The target is a DUF5625 family protein from the Pseudomonas syringae group: MINLTIEDDDSYAVQLDYPYVEGDSSGRKKIWVAAGGDVQKASGHWEATGAPFDIETIVLDAQSGVEIHHSSVAHPKLTSWGSGALRAEVSRLRLKEGNYKVLVRRIGSAGDLVGVKVNVSVVKAYHGK

The starting binder is a nanobody: QVQLQESGGGLVQAGGSLRLSCAASGGTISEYTMAWFRQAPGKAREFAAGITGILEITDYEDSVKGRFTISRDNAKNTMYLQMNSLKPEDTAVYYCAATRRVALYGLPRQELYSYWGKGTQVTVSS

Computed backbone of the complex, before any changes:
């Protein structure tokens, strides 16, 4: 569970962060594959299977305890990388200024991600896309 | 913030060859998915060739397969496009572009690229 303080009314993305050691190209490739990142098959077509698990996201108002958001995503797919992490957006929601609690639950096996300390972060959603 | 600068364009006879360069500064090219786009006169800018950032998988537009080769030289922080057997239809402004965004499948479409060069003109005469 993550305590979240929102200072601006906006759209926010909840994402998984799969940390890698910067400069470790081999390690980063292994995490990409373990998270089901996009590959090109021998047939020439591309495939992204996503993570071997599903993700459930629950957001509560911190003062009232009222659930304001509940979503799930099957086999979340990578959406970006940089600054020492691969990232998968798992939920997007509008939030007003205030305090919240965010619960993110893995449903299923870690698969080849066992040993990767997956973090959760919440960032402003990218409006230009 | 990576900055990109193309060079190597020019006028060449049909059947000839050119090598385009995309030099990067303010960032390391191996940290990005990179691509070449081209825009012929009066036409939309279109994908020509690309190389993915993590797995370094290359892909090409069908009309250039077997004639164009994309590569990177990490020591020089430069991406190249080797263009052989050039045709008048290859006449265009060629742009290099970079991103850390992941497409739904394959190399990203042009709207996902965050960083762009100013372009270099390639003109192929008959």
């Amino acid at each position: 569970m993550i305590n979240l303080t929102i200072e601006d009314d906006d759209s926010y993305a909840v994402q998984l962060d799969y940390p890698y050691v910067e400069g470790d190209s081999s390690g980063r490739k292994k995490i990409w594959v373990a998270a089901g990142g996009d590959v090109q098959k021998a047939s020439g077509h591309w495939e992204a299977t996503g993570a071997p698990f599903d993700i459930e996201t629950i957001v509560l108002d911190a003062q009232s305890g009222v659930e304001i958001h509940h979503s799930s995503v099957a086999h979340p797919k990578l959406t970006s990388w940089g600054s020492g992490a691969l990232r998968a957006e798992v939920s997007r929601l509008r939030l007003k200024e205030g305090n919240y609690k965010v619960l993110v639950r893995r449903i299923g096996s870690a698969g080849d991600l066992v040993g990767v300390k997956v973090n959760v972060s919440v960032v402003k959603a990218y409006h230009g896309k | 913030q990576v900055q990109l600068q193309e060079s190597g364009g020019g006028l060449v006879q049909a059947g000839g060859s050119l090598r385009l360069s995309c030099a990067a500064s303010g960032g390391t090219i191996s940290e990005y998915t990179m691509a070449w786009f081209r825009q012929a006169p009066g036409k939309a800018r279109e994908f020509a060739a690309g190389i993915t950032g993590i797995l370094e998988i290359t892909d090409y537009e069908d009309s250039v397969k077997g004639r164009f080769t994309i590569s990177r030289d990490n020591a020089k922080n430069t991406m190249y496009l080797q263009m052989n057997s050039l045709k008048p239809e290859d006449t265009a402004v060629y742009y290099c572009a970079a991103t850390r965004r992941v497409a739904l499948y394959g190399l990203p479409r042009q709207e996902l690229y965050s960083y762009w060069g100013k372009g270099t003109q390639v003109t192929v005469s008959s």

On the target, the site includes a helix carrying Arg28, Lys29 and Trp32, a stretch from Asp38 to Ala48, and another from Lys77 to Leu86. Every structure and binding outcome here is computed, not measured. Numbering is sequential along each chain, not by an antibody scheme. Each variant mutates the best binder so far, called the template, and is compared with it.

## Glu31Arg

Binder Glu31, in CDR1, forms a salt bridge with target Arg28 and a backbone hydrogen bond to Trp81. Does arginine here hurt predicted binding?

Result: Yes, it suffers badly. No reliable complex emerges, probably because like charges now face each other.

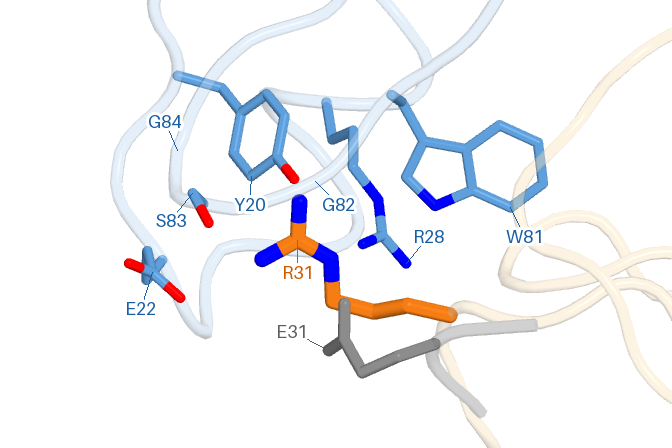
Glu31Arg overlaid on the template's pose near target Arg28 and Trp81, with the old side chain gray, the new one orange and target residues blue. Throughout, dashed lines are the polar contacts of just the one model drawn; the text follows the consensus of the predictions, so the two can differ.

## Leu55Trp

In CDR2, Leu55 rests against target Lys29, Trp32 and Val39. Is tryptophan deleterious?

Result: Yes, severely so in the prediction. The binder's placement becomes uncertain, suggesting too little room for the double ring.

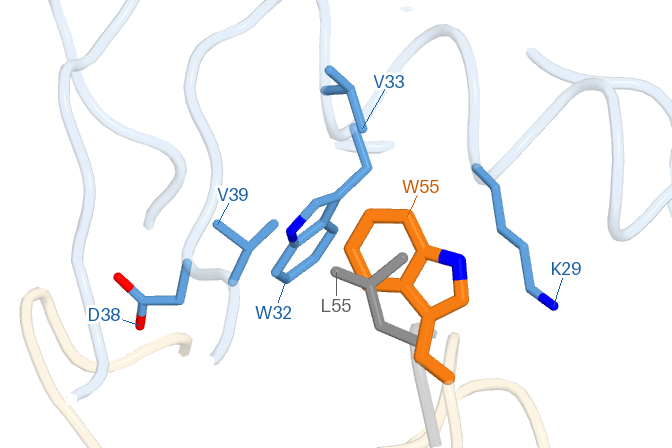
Leu55Trp beside target Lys29, Trp32 and Val39.

## Tyr32Gly

The binder's Tyr32, in CDR1, only grazes target Trp81. Does glycine leave binding intact?

Result: No, predicted binding is greatly impaired, with no convincing docking. So slight a contact cannot explain this; the tyrosine may support the binder's own loops.

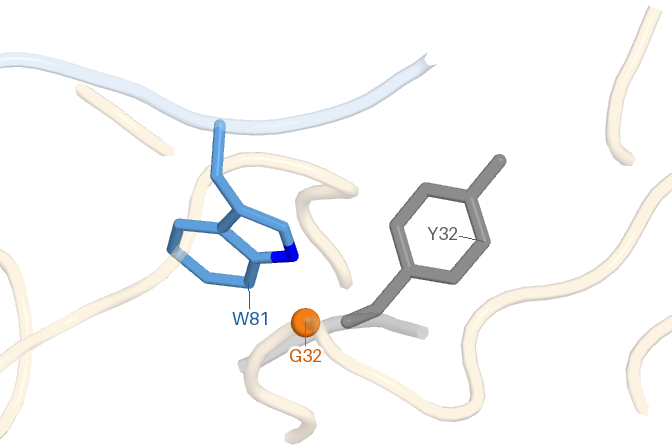
Tyr32Gly overlaid on the template's pose near target Trp81.

## Ile54Gln

Ile54, in CDR2, nestles among target Arg28, Lys29, Trp32 and Trp81. Would glutamine hurt?

Result: Yes, modelled binding suffers heavily and the pose becomes unreliable. A polar amide probably sits poorly among tryptophan rings and the hydrocarbon stems of arginine and lysine.

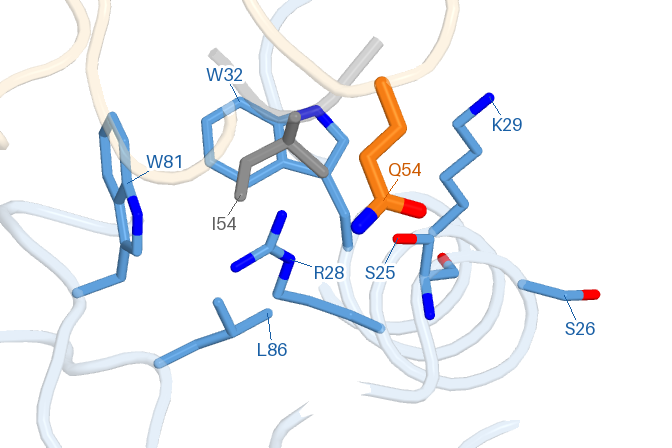
Ile54Gln overlaid on the template's pose near target Arg28, Lys29, Trp32 and Trp81.

## Arg101Trp and Leu104Met

In CDR3, Arg101 brushes target Thr79, Ser80, Trp81, Tyr126 and Lys129, while Leu104 skims Ala48. Is this pair deleterious?

Result: Yes, strongly, by prediction. No trustworthy arrangement appears, and neither mutation can be singled out.

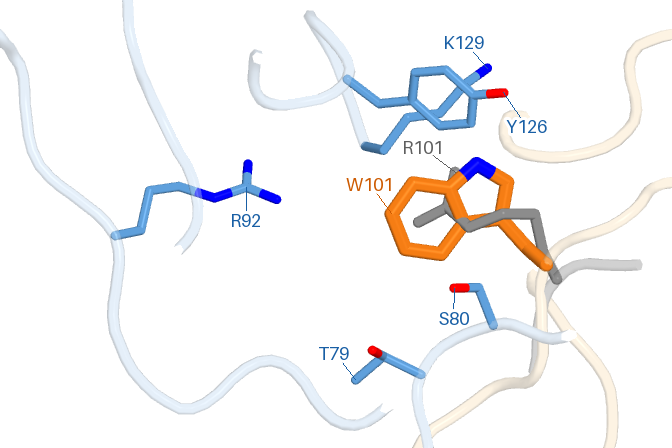
Arg101Trp near target Thr79, Ser80, Tyr126 and Lys129.

## Glu31Trp

Does binding survive when tryptophan replaces Glu31, the binder's salt-bridge partner for target Arg28?

Result: No, computed binding is badly impaired, and docking is uncertain. Tryptophan brings no positive charge, so losing the acid, or adding bulk, seems to be enough.

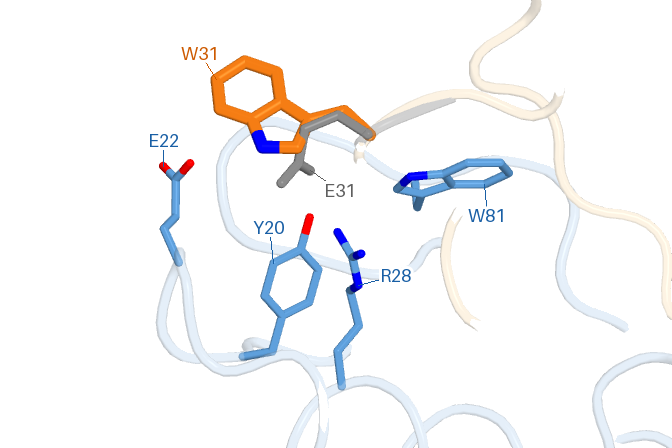
Glu31Trp overlaid on the template's pose near target Tyr20, Arg28 and Trp81.

## Glu31Met and Leu104Phe

This variant changes Glu31, paired with target Arg28, and Leu104, lightly touching Ala48. Does it hurt binding?

Result: Yes, the prediction is far worse and gives no dependable pose. The missing salt bridge fits the earlier variants, but phenylalanine may contribute.

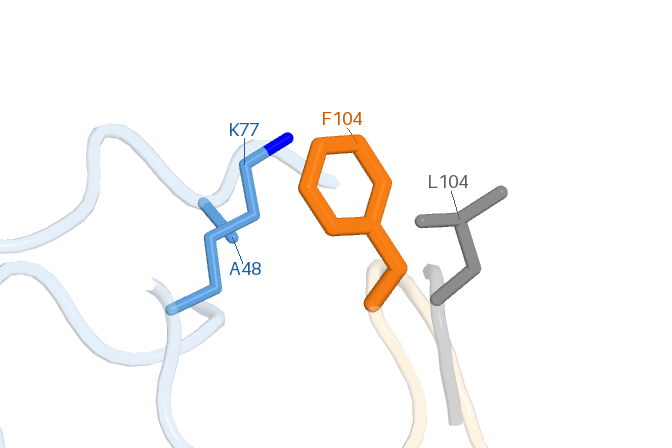
Leu104Phe overlaid on the template's pose near target Ala48 and Lys77.

## Tyr105Arg

Tyr105, in CDR3, makes glancing contact with target Asp38 and Trp46. Is arginine deleterious?

Result: No, it is predicted to be advantageous, and joins the template. Arg105 lies against Trp46, plausibly because a flat, positive guanidinium group suits an aromatic face.

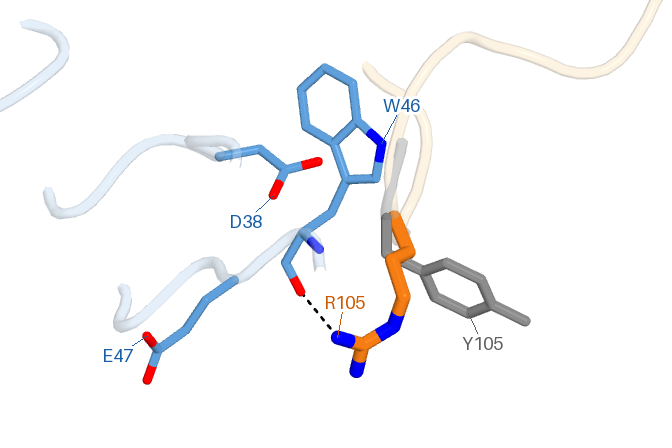
Tyr105Arg beside target Asp38, Trp46 and Glu47.

## Ile54Lys

Binder Ile54 contacts target Arg28, Lys29, Trp32 and Trp81. Does lysine leave binding intact?

Result: No, expected binding falls sharply, with no settled pose. As with glutamine, a polar group probably disrupts hydrophobic packing, and the positive neighbours may add repulsion.

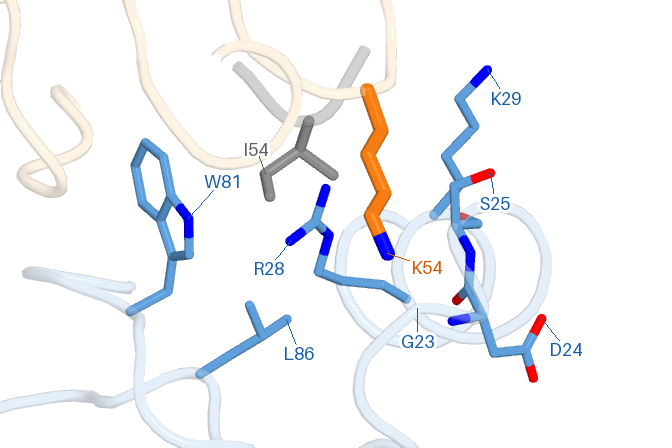
Ile54Lys overlaid on the template's pose near target Arg28, Lys29 and Trp81.

## Val102Ala

Val102, in CDR3, touches target Trp32 and Leu78 through Trp81, and forms a backbone-to-backbone hydrogen bond with Thr79. Does trimming it to alanine hurt?

Result: No, it actually helps predicted binding and is carried forward. Ala102 keeps the hydrogen bond but packs only against Thr79. Binder Thr33 now meets Trp81 and Leu104 meets Lys77, while Ile57 leaves Val39. The smaller side chain may let the loops settle better.

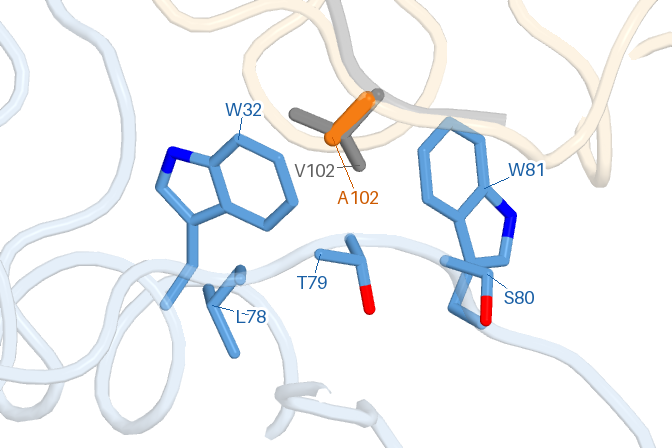
Val102Ala beside target Trp32, Leu78, Thr79, Ser80 and Trp81.

## Leu104Gly

Binder Leu104 now leans on target Lys77. Is glycine deleterious?

Result: Yes, markedly, in the model. Gly104 only brushes Glu47 and Ala48. Lost packing and a looser loop are plausible causes.

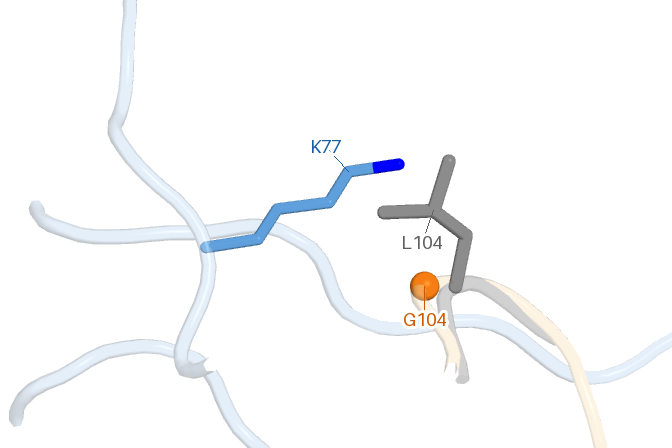
Leu104Gly near target Lys77.

## Thr52Leu and Leu104Gly

Thr52, in CDR2, rests on target Trp46, and Leu104 on Lys77. Does changing both leave binding intact?

Result: No, predicted binding is impaired, though less than with Leu104Gly alone. Leu52 keeps Trp46 and reaches Trp32 and Asp38, while Gly104 and Arg105 make backbone hydrogen bonds to Asp38. These contacts may partly offset the loss at Lys77.

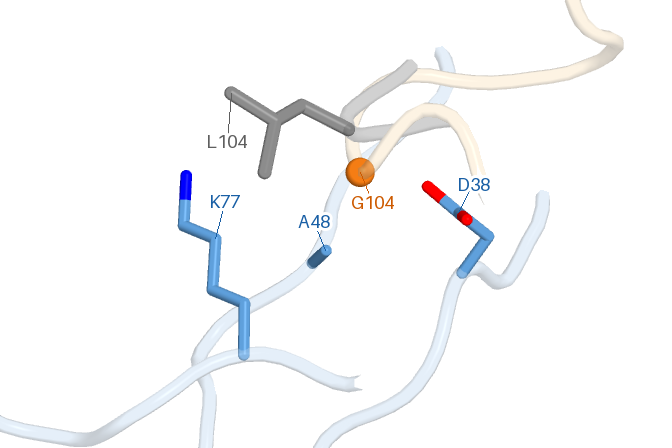
Leu104Gly near target Asp38, Ala48 and Lys77.

## Gly53Trp

Gly53, in CDR2, lies at the fringe of target Arg28 and Trp81. Would tryptophan hurt?

Result: Yes, computed binding suffers greatly. Trp53 contacts Arg28, Trp32, Trp81 and Leu86, but binder Ile54 loses Trp81, Ser30 loses its backbone hydrogen bond to Arg28, and Glu56 its salt bridge with Lys29. The ring appears to displace its neighbours.

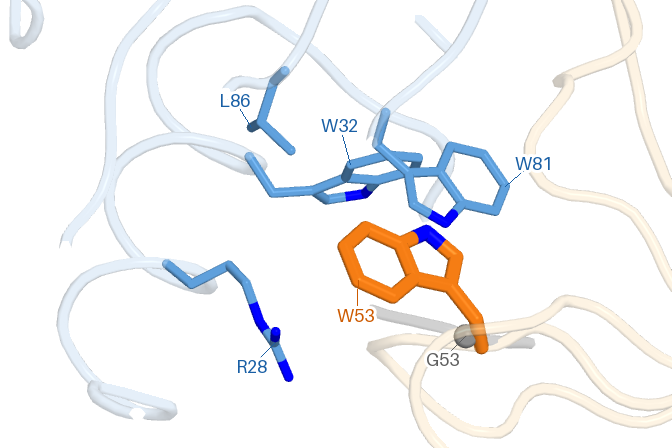
Gly53Trp among target Arg28, Trp32, Trp81 and Leu86.

## Ile57Thr and Leu104Gly

Ile57, in CDR2, sits against target Gln40 and Trp46, and Leu104 against Lys77. Is this combination deleterious?

Result: No, it is predicted to be about neutral, and the template stays. Thr57 keeps both contacts, and the backbones of Gly104 and Arg105 again hydrogen-bond to Asp38. Since Leu104Gly alone fares far worse, threonine seems to compensate, though its own contacts do not show how.

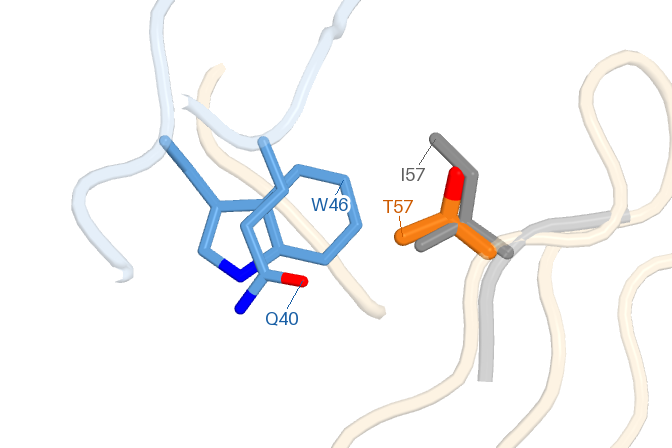
Ile57Thr beside target Gln40 and Trp46.

## Ala102Leu

Binder Ala102 touches target Thr79 and pairs with its backbone. Does leucine leave binding intact?

Result: No, modelled binding is much impaired. Leu102 restores valine's contacts, but binder Thr33 loses Trp81 and Leu104 loses Lys77, reversing the gains made with alanine. Bulk here probably holds other residues off the target.

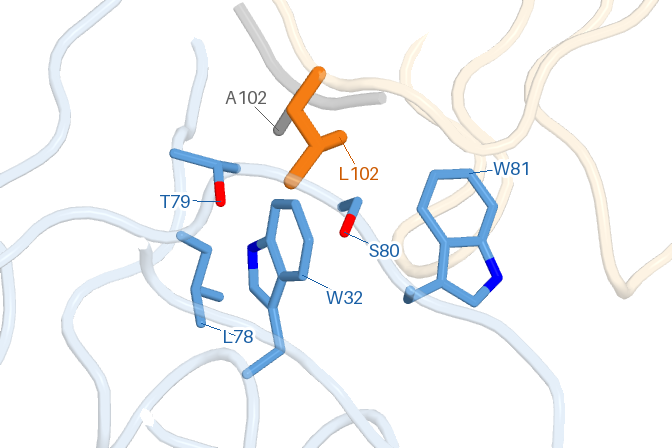
Ala102Leu beside target Trp32, Leu78, Thr79, Ser80 and Trp81.

## Glu31Asp and Ile57Thr

Binder Glu31 bonds with target Arg28 and Trp81, while Ile57 rests on Gln40 and Trp46. Do these mutations together hurt binding?

Result: No, they are predicted to help, and both are kept. Asp31 and Thr57 preserve those contacts, although binder Thr33 loses Trp81. Keeping the acid probably protects the salt bridge, but the contacts do not explain the gain, and neither mutation can claim it alone.

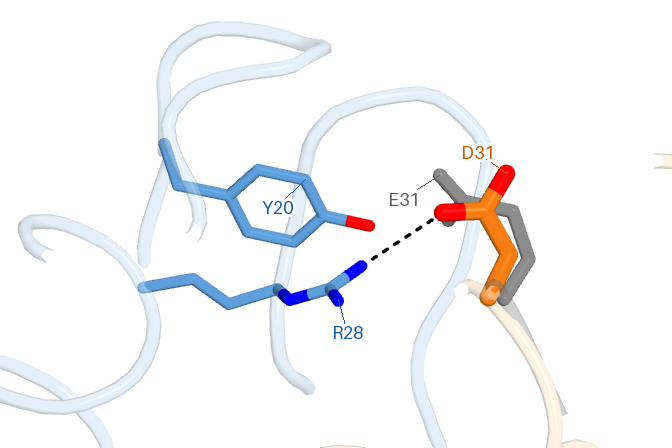
Glu31Asp near target Tyr20 and Arg28.

## The best design

This last variant carries Glu31Asp, Ile57Thr, Val102Ala and Tyr105Arg. Its interface is modelled with confidence, and it is predicted to bind far better than the starting nanobody.

Final sequence: QVQLQESGGGLVQAGGSLRLSCAASGGTISDYTMAWFRQAPGKAREFAAGITGILETTDYEDSVKGRFTISRDNAKNTMYLQMNSLKPEDTAVYYCAATRRAALRGLPRQELYSYWGKGTQVTVSS

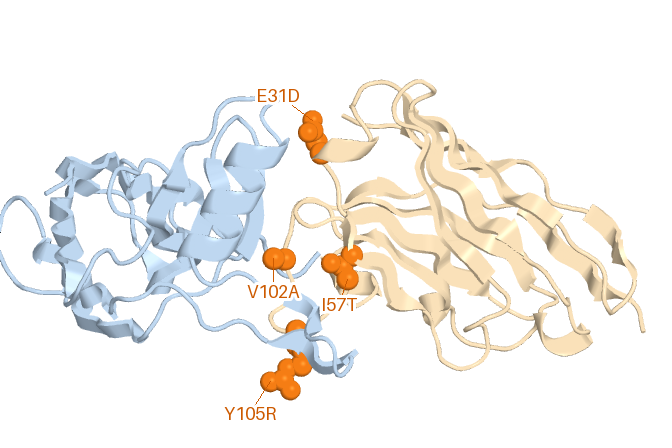
The final complex, with the target pale blue, the binder pale orange and side chains that differ from the start as orange spheres.

## What this target wants

Against the target's helix, the predictions favor an acid at binder position 31 facing Arg28, and medium-sized hydrophobic residues at 54 and 55 against Lys29 and Trp32. Glu56 adds a salt bridge to Lys29. Around target Trp46 they favor arginine at 105, alongside Thr52, Thr57 and Asp59.

CDR3 holds on partly through backbone hydrogen bonds, from Arg100 to target Trp81, Ala102 to Thr79 and Gly106 to Asp38. The models prefer a small side chain at 102 and leucine at 104 against Lys77, with glycine there breaking even only alongside Thr57.

They disfavor losing the acid at 31, polar or charged residues at 54, tryptophan at 53 or 55, and stripping the binder's Tyr32 to glycine. At 53 and 102, a larger side chain touches more of the target yet is predicted to bind worse, so judge each mutation by what happens to its neighbours too.